# Mutating a minibinder against an RNA 2',3'-cyclic phosphodiesterase

The target was an RNA 2',3'-cyclic phosphodiesterase from Mycoplasmatota, or possibly one domain of it.

Target sequence: MRIFIGIPFSEDIRKSLIDVQSSIQLISGKSKNTDEENLHLTLLFIGELDFNQVEELHCSLSALLNNVSYIKTKLTRINYFEKGNKKIVWVGIDDEKLIMQKLATNIKHAVEKLNIEVDQRPFKAHITLSREVDKLDIARLSQIEIPDKDLCIKQVIIYQSTRINGKLTYLPLYTYPLR

Starting binder: MSIRERLRRRANRRRRARLAELDDEDFVMVMLRALGDDADEAGAAQKESAFLDRLDEAYEEFRRR

The two are predicted to dock like this:
């Protein structure tokens, strides 16, 4: 099972992100938008785990996340990276107080205690909006309005990344409400 | 264009070709690490020589795992 730990968004935030994706398409050519149901923030990418490892992970995260408070933040700015001759367009999430970075680090340490190898890179909060974007008008990208509304993080999810009939699907395996 | 500049442009093309082989999530991770606190100005920062050095370091650290 290909596993990552992530954060879903409310329907209101997902609709706002879809509007941003539409604005990006107006200033670009072909692209592959992240499907609405797949919009997420990744806290930790893990990789291939078997059933017993996922159950051990579940037990560890249940204990770790039992008393974690809601996180209130906001979207920041649209940016892009060049990958080959195409672009990946993403939007940032504010973490100036490093609250999400600390959460991601605590999760990483819990996973490492299970003897599961994980990525050592610093956490950077972002949402991938579009991939394989061509002919992106960079000068107009910064002019796209980002909704000024609260992004509330109220749960953490263990996701399985899989393909169902060729479609990339993120299946929630375990949900941990914050409070 | 000088010989030194031509060699630099060739090295940059090779670097970008290697990075393009990563899946999109790994690619974004390597790029964000190289940018650090400058992520909000990613477009302009990606062209700087200092960014390219940090990108090489981030890629090699990613590869060791």
């Amino acid at each position: 099972m290909r596993i990552f730990i992530g954060i879903p968004f409310s329907e209101d935030i997902r609709k706002s992100l879809i509007d941003v994706q539409s604005s990006i398409q107006l200033i670009s050519g072909k692209s592959k938008n992240t499907d609405e149901e797949n919009l997420h923030l990744t806290l930790l990418f893990i990789g291939e785990l078997d059933f017993n490892q996922v159950e051990e992970l579940h037990c560890s995260l249940s204990a770790l996340l039992n008393n974690v408070s809601y996180i209130k933040t906001k979207l920041t700015r649209i940016n892009y990276f060049e990958k080959g001759n195409k672009k990946i367009v993403w939007v940032g999430i504010d973490d100036e107080k490093l609250i999400m970075q600390k959460l991601a680090t605590n999760i990483k340490h819990a996973v490492e205690k299970l003897n599961i190898e994980v990525d050592q890179r610093p956490f950077k909060a972002h949402i991938t909006l579009s991939r394989e974007v061509d002919k992106l008008d960079i000068a107009r990208l910064s002019q796209i309005e980002i909704p000024d509304k609260d992004l509330c993080i109220k749960q953490v999810i263990i996701y399985q990344s899989t393909r169902i009939n060729g479609k990339l699907t993120y299946l929630p395996l375990y949900t941990y409400p914050l409070r | 264009m000088s010989i030194r500049e031509r060699l630099r442009r060739r090295a940059n093309r090779r670097r970008r070709a290697r990075l393009a082989e990563l899946d999109d999530e790994d690619f974004v991770m390597v790029m964000l690490r190289a940018l650090g606190d400058d992520a909000d100005e990613a477009g302009a920062a990606q062209k700087e020589s200092a960014f390219l050095d940090r990108l090489d370091e981030a890629y090699e650290e990613f590869r060791r795992r």

Every structure and binding outcome here came from computational prediction, and none was measured.

## Step 1: R65->H

R65->H was expected to make little difference. At the binder's C-terminus, arginine had formed a salt bridge with target D119 and rested against Q120. Histidine merely leaned on D119, and binder D40 lost a backbone hydrogen bond to target N79. The terminal charge pair seemed dispensable, and the parent sequence stayed unchanged.

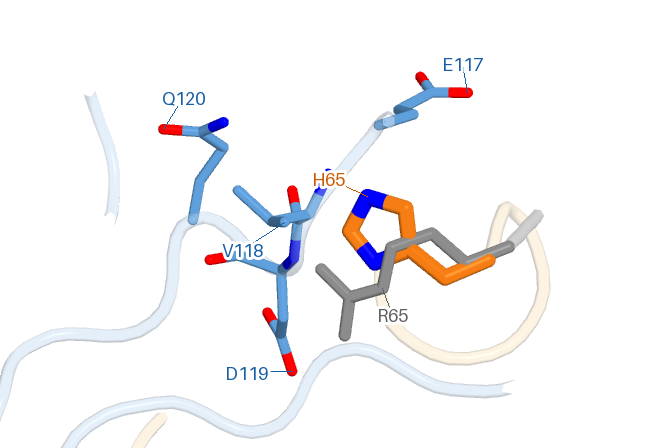
R65->H near target E117, V118, D119 and Q120, with the old binder laid onto the new pose (old side chain gray, new orange, target residues blue). These views use one predicted model apiece and draw its polar contacts as dashes; the text goes by what most predictions agree on, which may be fewer bonds.

## Step 2: D23->E

No real change was expected from D23->E. The loop aspartate had grazed target R2 and K83, while glutamate grazed only K83. The mutation preserved a negative charge near these basic residues but added no firm contact, and it was not kept.

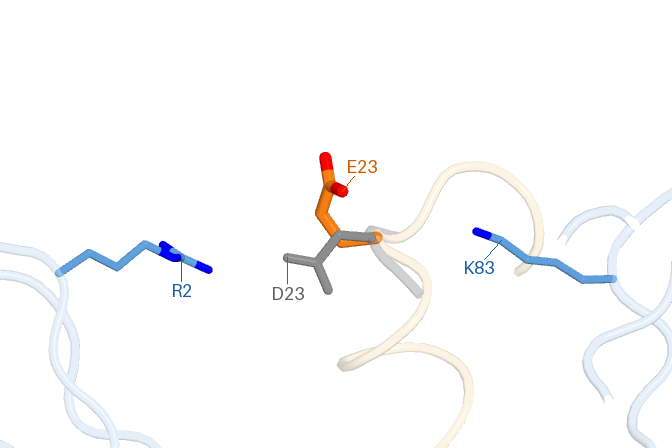
D23->E beside target R2 and K83.

## Step 3: L19->M

L19->M, in the first helix, was expected neither to help nor to hurt. Both hydrophobic side chains only brushed target K83. Elsewhere, binder E25 gained a salt bridge with target R131, while binder D40 and Q46 lost hydrogen bonds to target N79 and Y80, respectively. Leucine stayed.

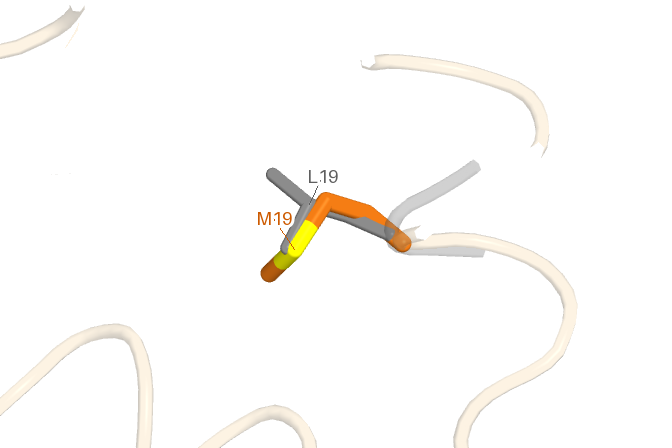
L19->M, with no target residue close enough to draw.

## Step 4: F27->M

F27->M was expected to hurt and was dropped. From the second helix, phenylalanine had nestled against target F81, E82, K83 and I88. With methionine, the binder could not be placed reliably. A flexible chain probably could not replace the broad, rigid ring on this largely nonpolar patch.

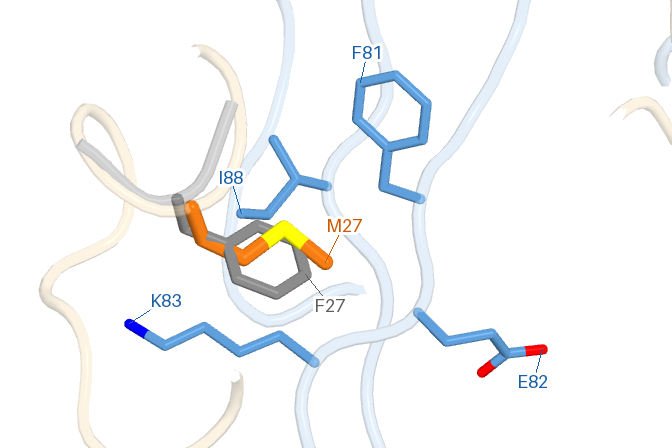
F27->M among target F81, E82, K83 and I88.

## Step 5: L22->F

Predicted binding suffered with L22->F, so this mutation was expected to hurt and was discarded. The loop leucine had hydrogen-bonded to target K83 through its backbone, and the variant had no dependable binding geometry. Phenylalanine has the same backbone groups, so its bulky ring may have disturbed the loop that positioned them.

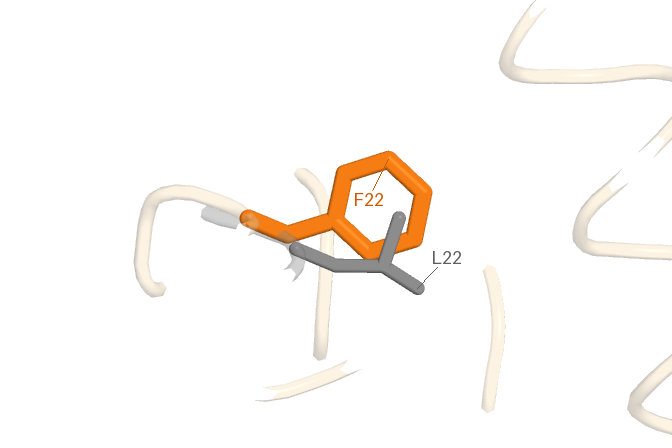
L22->F, with no target residue within drawing range.

## Step 6: L32->E + R65->V

Together, L32->E + R65->V were expected to hurt. L32, in the second helix, had sat against target F81, W90, K124 and H126, and R65 had paired with target D119. The variant's placement was uncertain, and it was set aside. Putting a charge against aromatic rings was the likelier problem, since R65 had already proved replaceable, but neither mutation was tried alone.

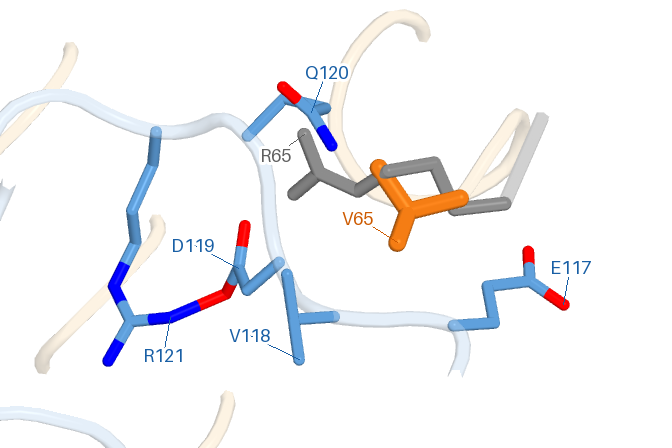
R65->V near target E117 to R121, with the variant laid onto the earlier design's pose.

## Step 7: E25->D

The expected effect of E25->D was negligible. Glutamate, in the second helix, had only skimmed target Y170, whereas aspartate formed a salt bridge with target R131. Exposed charge pairs compete with water, which may explain the lack of benefit. The parent sequence was retained.

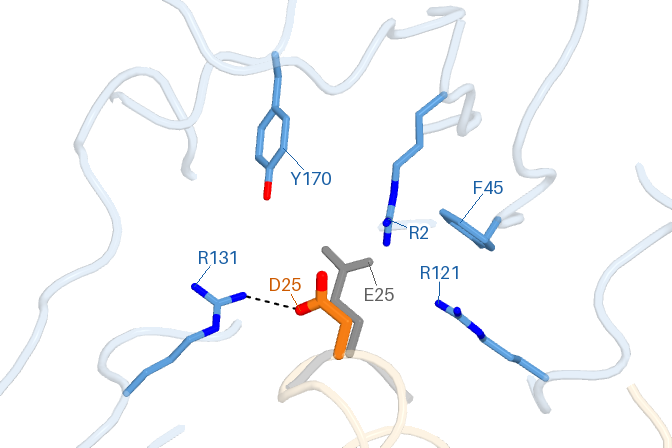
E25->D with target R2, F45, R121, R131 and Y170.

## Step 8: G43->D

G43->D was expected to be neutral. Glycine, in the third helix, had scarcely reached target Y80. Aspartate lay against that tyrosine and hydrogen-bonded to it, but binder Q46 lost its bond to the backbone of target E82. Gain and loss may have cancelled, and glycine remained.

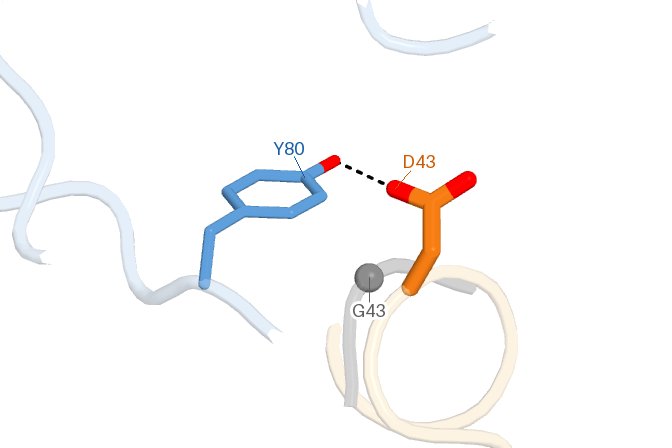
G43->D next to target Y80.

## Step 9: M31->V

The shortening in M31->V was expected to hurt. Methionine had reached from the second helix to the ring of target F81, and the valine variant gave no trustworthy complex. Valine is short and branches near the backbone, so it plausibly both covered the ring less well and destabilized the helix. It was rejected.

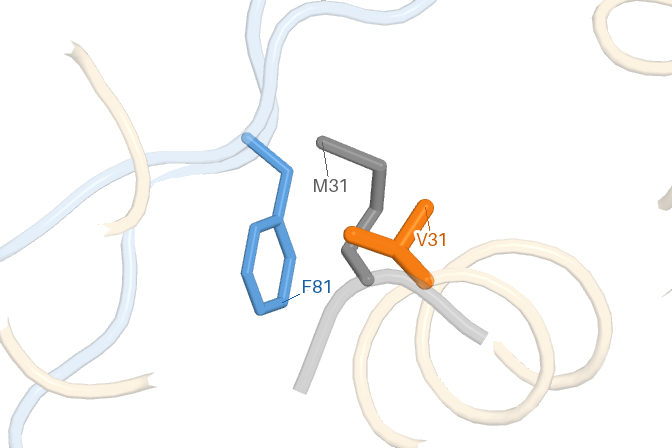
M31->V facing target F81.

## Step 10: D23->L

D23->L was expected to hurt and went no further. Although aspartate had only lightly touched target R2 and K83, leucine left the binder's position unresolved. Given that glutamate had been tolerated, this loop site probably favored an acidic or at least polar group near those positive charges.

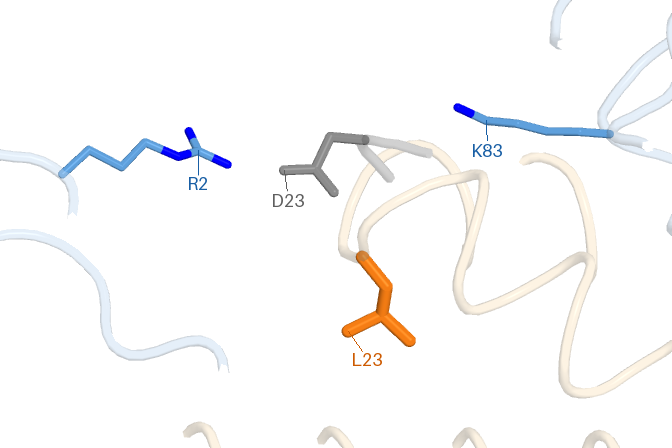
D23->L near target R2 and K83, with the variant laid onto the earlier design's pose.

## Step 11: R65->L

With R65->L, binding was expected to stay about level. Leucine kept the contact with target Q120 and gave up the salt bridge to D119, while binder E25 paired with target R131. As with histidine, the terminus apparently did not need arginine's charge. The mutation was not adopted.

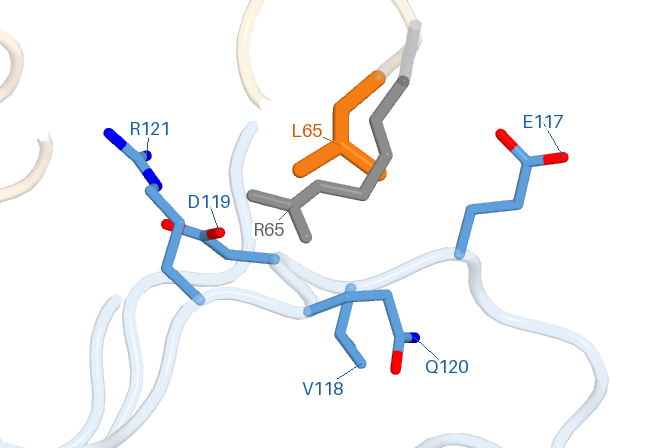
R65->L alongside target E117 to R121.

## Step 12: D40->P + E48->D

The pair D40->P + E48->D was expected to help and became the parent sequence. In its loop, D40 had made a salt bridge with target R77 and a backbone hydrogen bond to N79, but proline only brushed them. Position 48, also in a loop, had no consistent target contact before or after.

Nearby, binder D37 gained a salt bridge with target K124, and binder G43 formed a backbone-to-backbone hydrogen bond with target Y80. Binder Q46 settled against target E82 while losing its bond to the Y80 backbone. Proline may have stiffened the loop in a useful shape, though the benefit could not be assigned to either mutation.

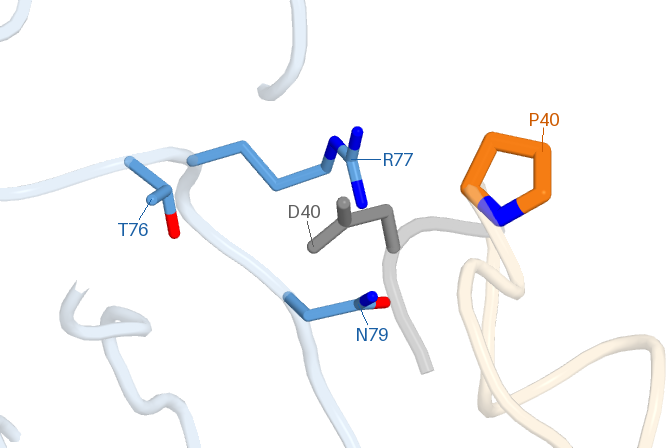
D40->P near target T76, R77 and N79.

## Step 13: L22->M

L22->M was expected to leave binding much as it was. The backbone hydrogen bond to target K83 survived, although binder A39 lost its own to target N79. A flexible aliphatic chain seemed to fit this loop where phenylalanine had not. With nothing gained, leucine was kept.

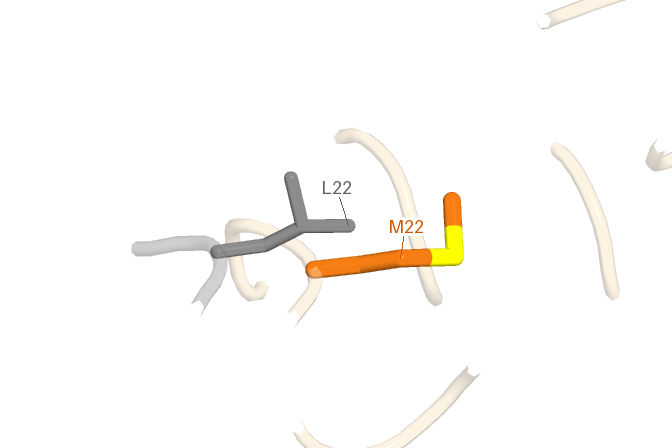
L22->M, with no target residue near enough to show.

## Step 14: V30->L

V30->L was expected to help, and it joined the parent sequence. Neither side chain touched the target consistently, and binder D37 lost its salt bridge with target K124, so the contacts did not explain the gain. Leucine favors helices more than valine does and may have steadied the second helix, which carried much of the interface.

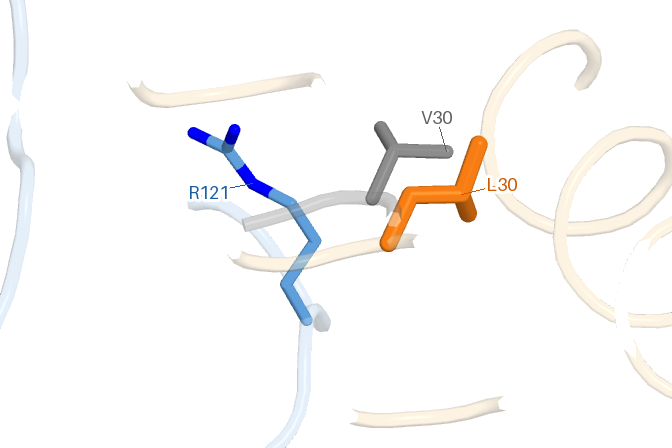
V30->L near target R121.

## Step 15: F62->L

F62->L was expected to hurt badly and was discarded. In the fourth helix, phenylalanine had lain against target R121, which leucine hardly reached. An aromatic face can attract arginine's positive charge in a way leucine cannot. The disruption also spread: binder L35 left target W90, and binder A39 and E41 lost hydrogen bonds to target N79 and Y80, respectively. Binder D37 regained its salt bridge with target K124, evidently without compensating.

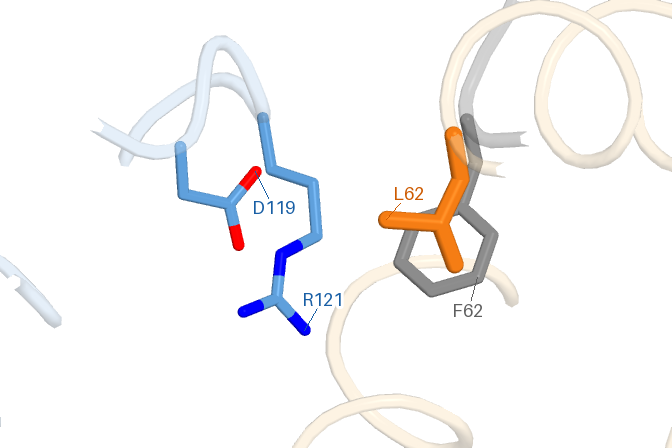
F62->L beside target D119 and R121.

## Step 16: D26->E + A44->W

D26->E + A44->W were expected to hurt severely, and neither was kept. D26, in the second helix, had formed a salt bridge with target R121 despite lying near the like-charged D119. Glutamate paired with target R2 instead. In the third helix, A44 had grazed target Y80, while tryptophan found no lasting contact.

Binder V28, M29 and D37 gained contacts with target F81, F45 and K124, respectively, but binder L35 lost target W90 and binder E41 lost target Y80. The interface appeared to have shifted, and either mutation could have been responsible.

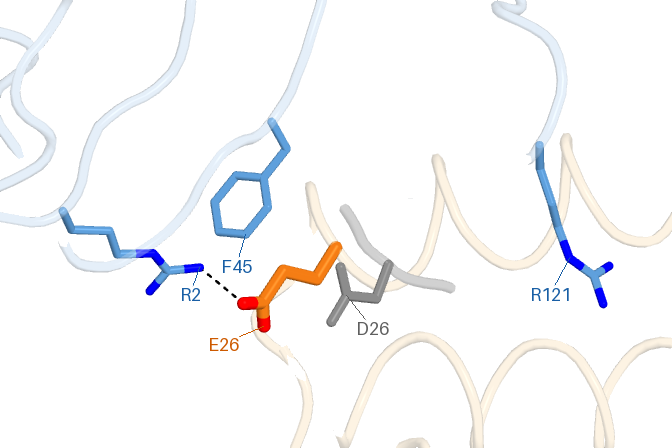
D26->E with target R2, F45 and R121.

## Step 17: E41->D

E41->D was expected to help and was carried forward. The loop glutamate had hydrogen-bonded to target Y80 and rested against both Y80 and I138. Aspartate gave up I138 but kept its hold on Y80, and binder A42 gained contact with target N79. The shorter acid perhaps let the loop sit closer to the target's strand.

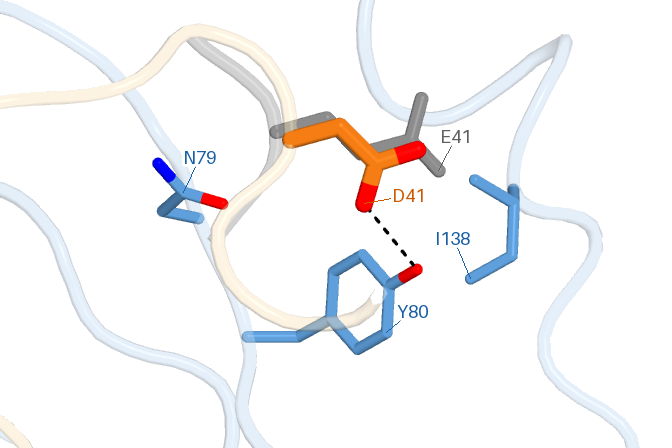
E41->D near target N79, Y80 and I138.

## Step 18: A39->H

Little change was expected from A39->H. Both residues hydrogen-bonded to target N79 through the backbone, which probably made the side chain unimportant at this loop position. Binder D26 gained contact with target R121 without evident benefit, and alanine stayed.

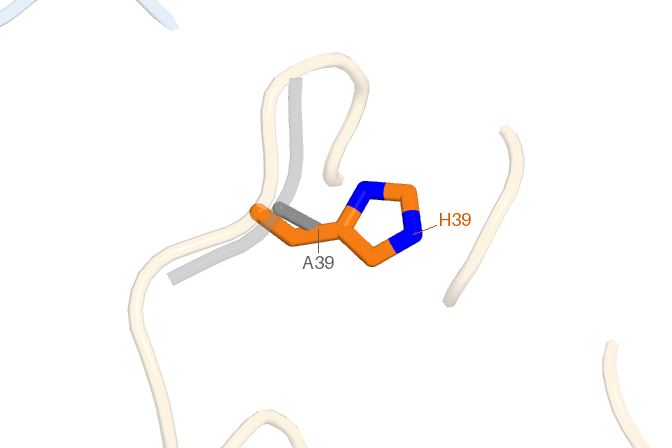
A39->H, with no target residue close enough to appear.

## The resulting design

The best design carried V30->L + D40->P + E41->D + E48->D. It was predicted to bind far better than the starting binder, with a confidently modelled interface.

Final binder: MSIRERLRRRANRRRRARLAELDDEDFVMLMLRALGDDAPDAGAAQKDSAFLDRLDEAYEEFRRR

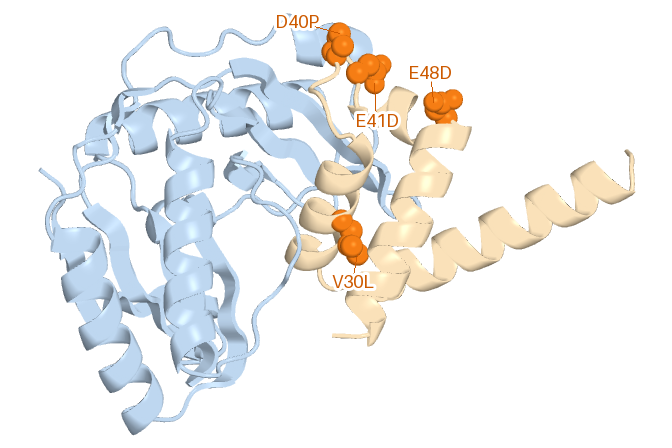
The whole final complex, with the target pale blue, the binder pale orange and the side chains that differ from the start as orange spheres.

## What the predictions favored

The predictions favored hydrophobic coverage of target F81, I88, W90 and H126, supplied by binder F27, V28, M31, L32 and L35. Position 27 did better with an aromatic ring and position 31 with a long side chain, while position 32 was probably best left nonpolar. Target R121 was met by binder D26 and by F62, whose ring mattered greatly.

Along target N79 to E82, the favored binder offered backbone hydrogen bonds from A39, A42 and G43, a short acid at 41 for target Y80, and Q46 and K47 for target E82. Acids at binder 23 to 25 complemented target R2, K83 and R131. Away from direct contact, leucine beat valine at binder 30, and P40 and D48 were favored as a pair.

The changes to avoid were shrinking the hydrophobic anchors, placing phenylalanine at binder 22 or leucine at 23, and combining E26 with W44. Adding or removing a peripheral salt bridge, as at binder 25 or 65, did little to predicted binding.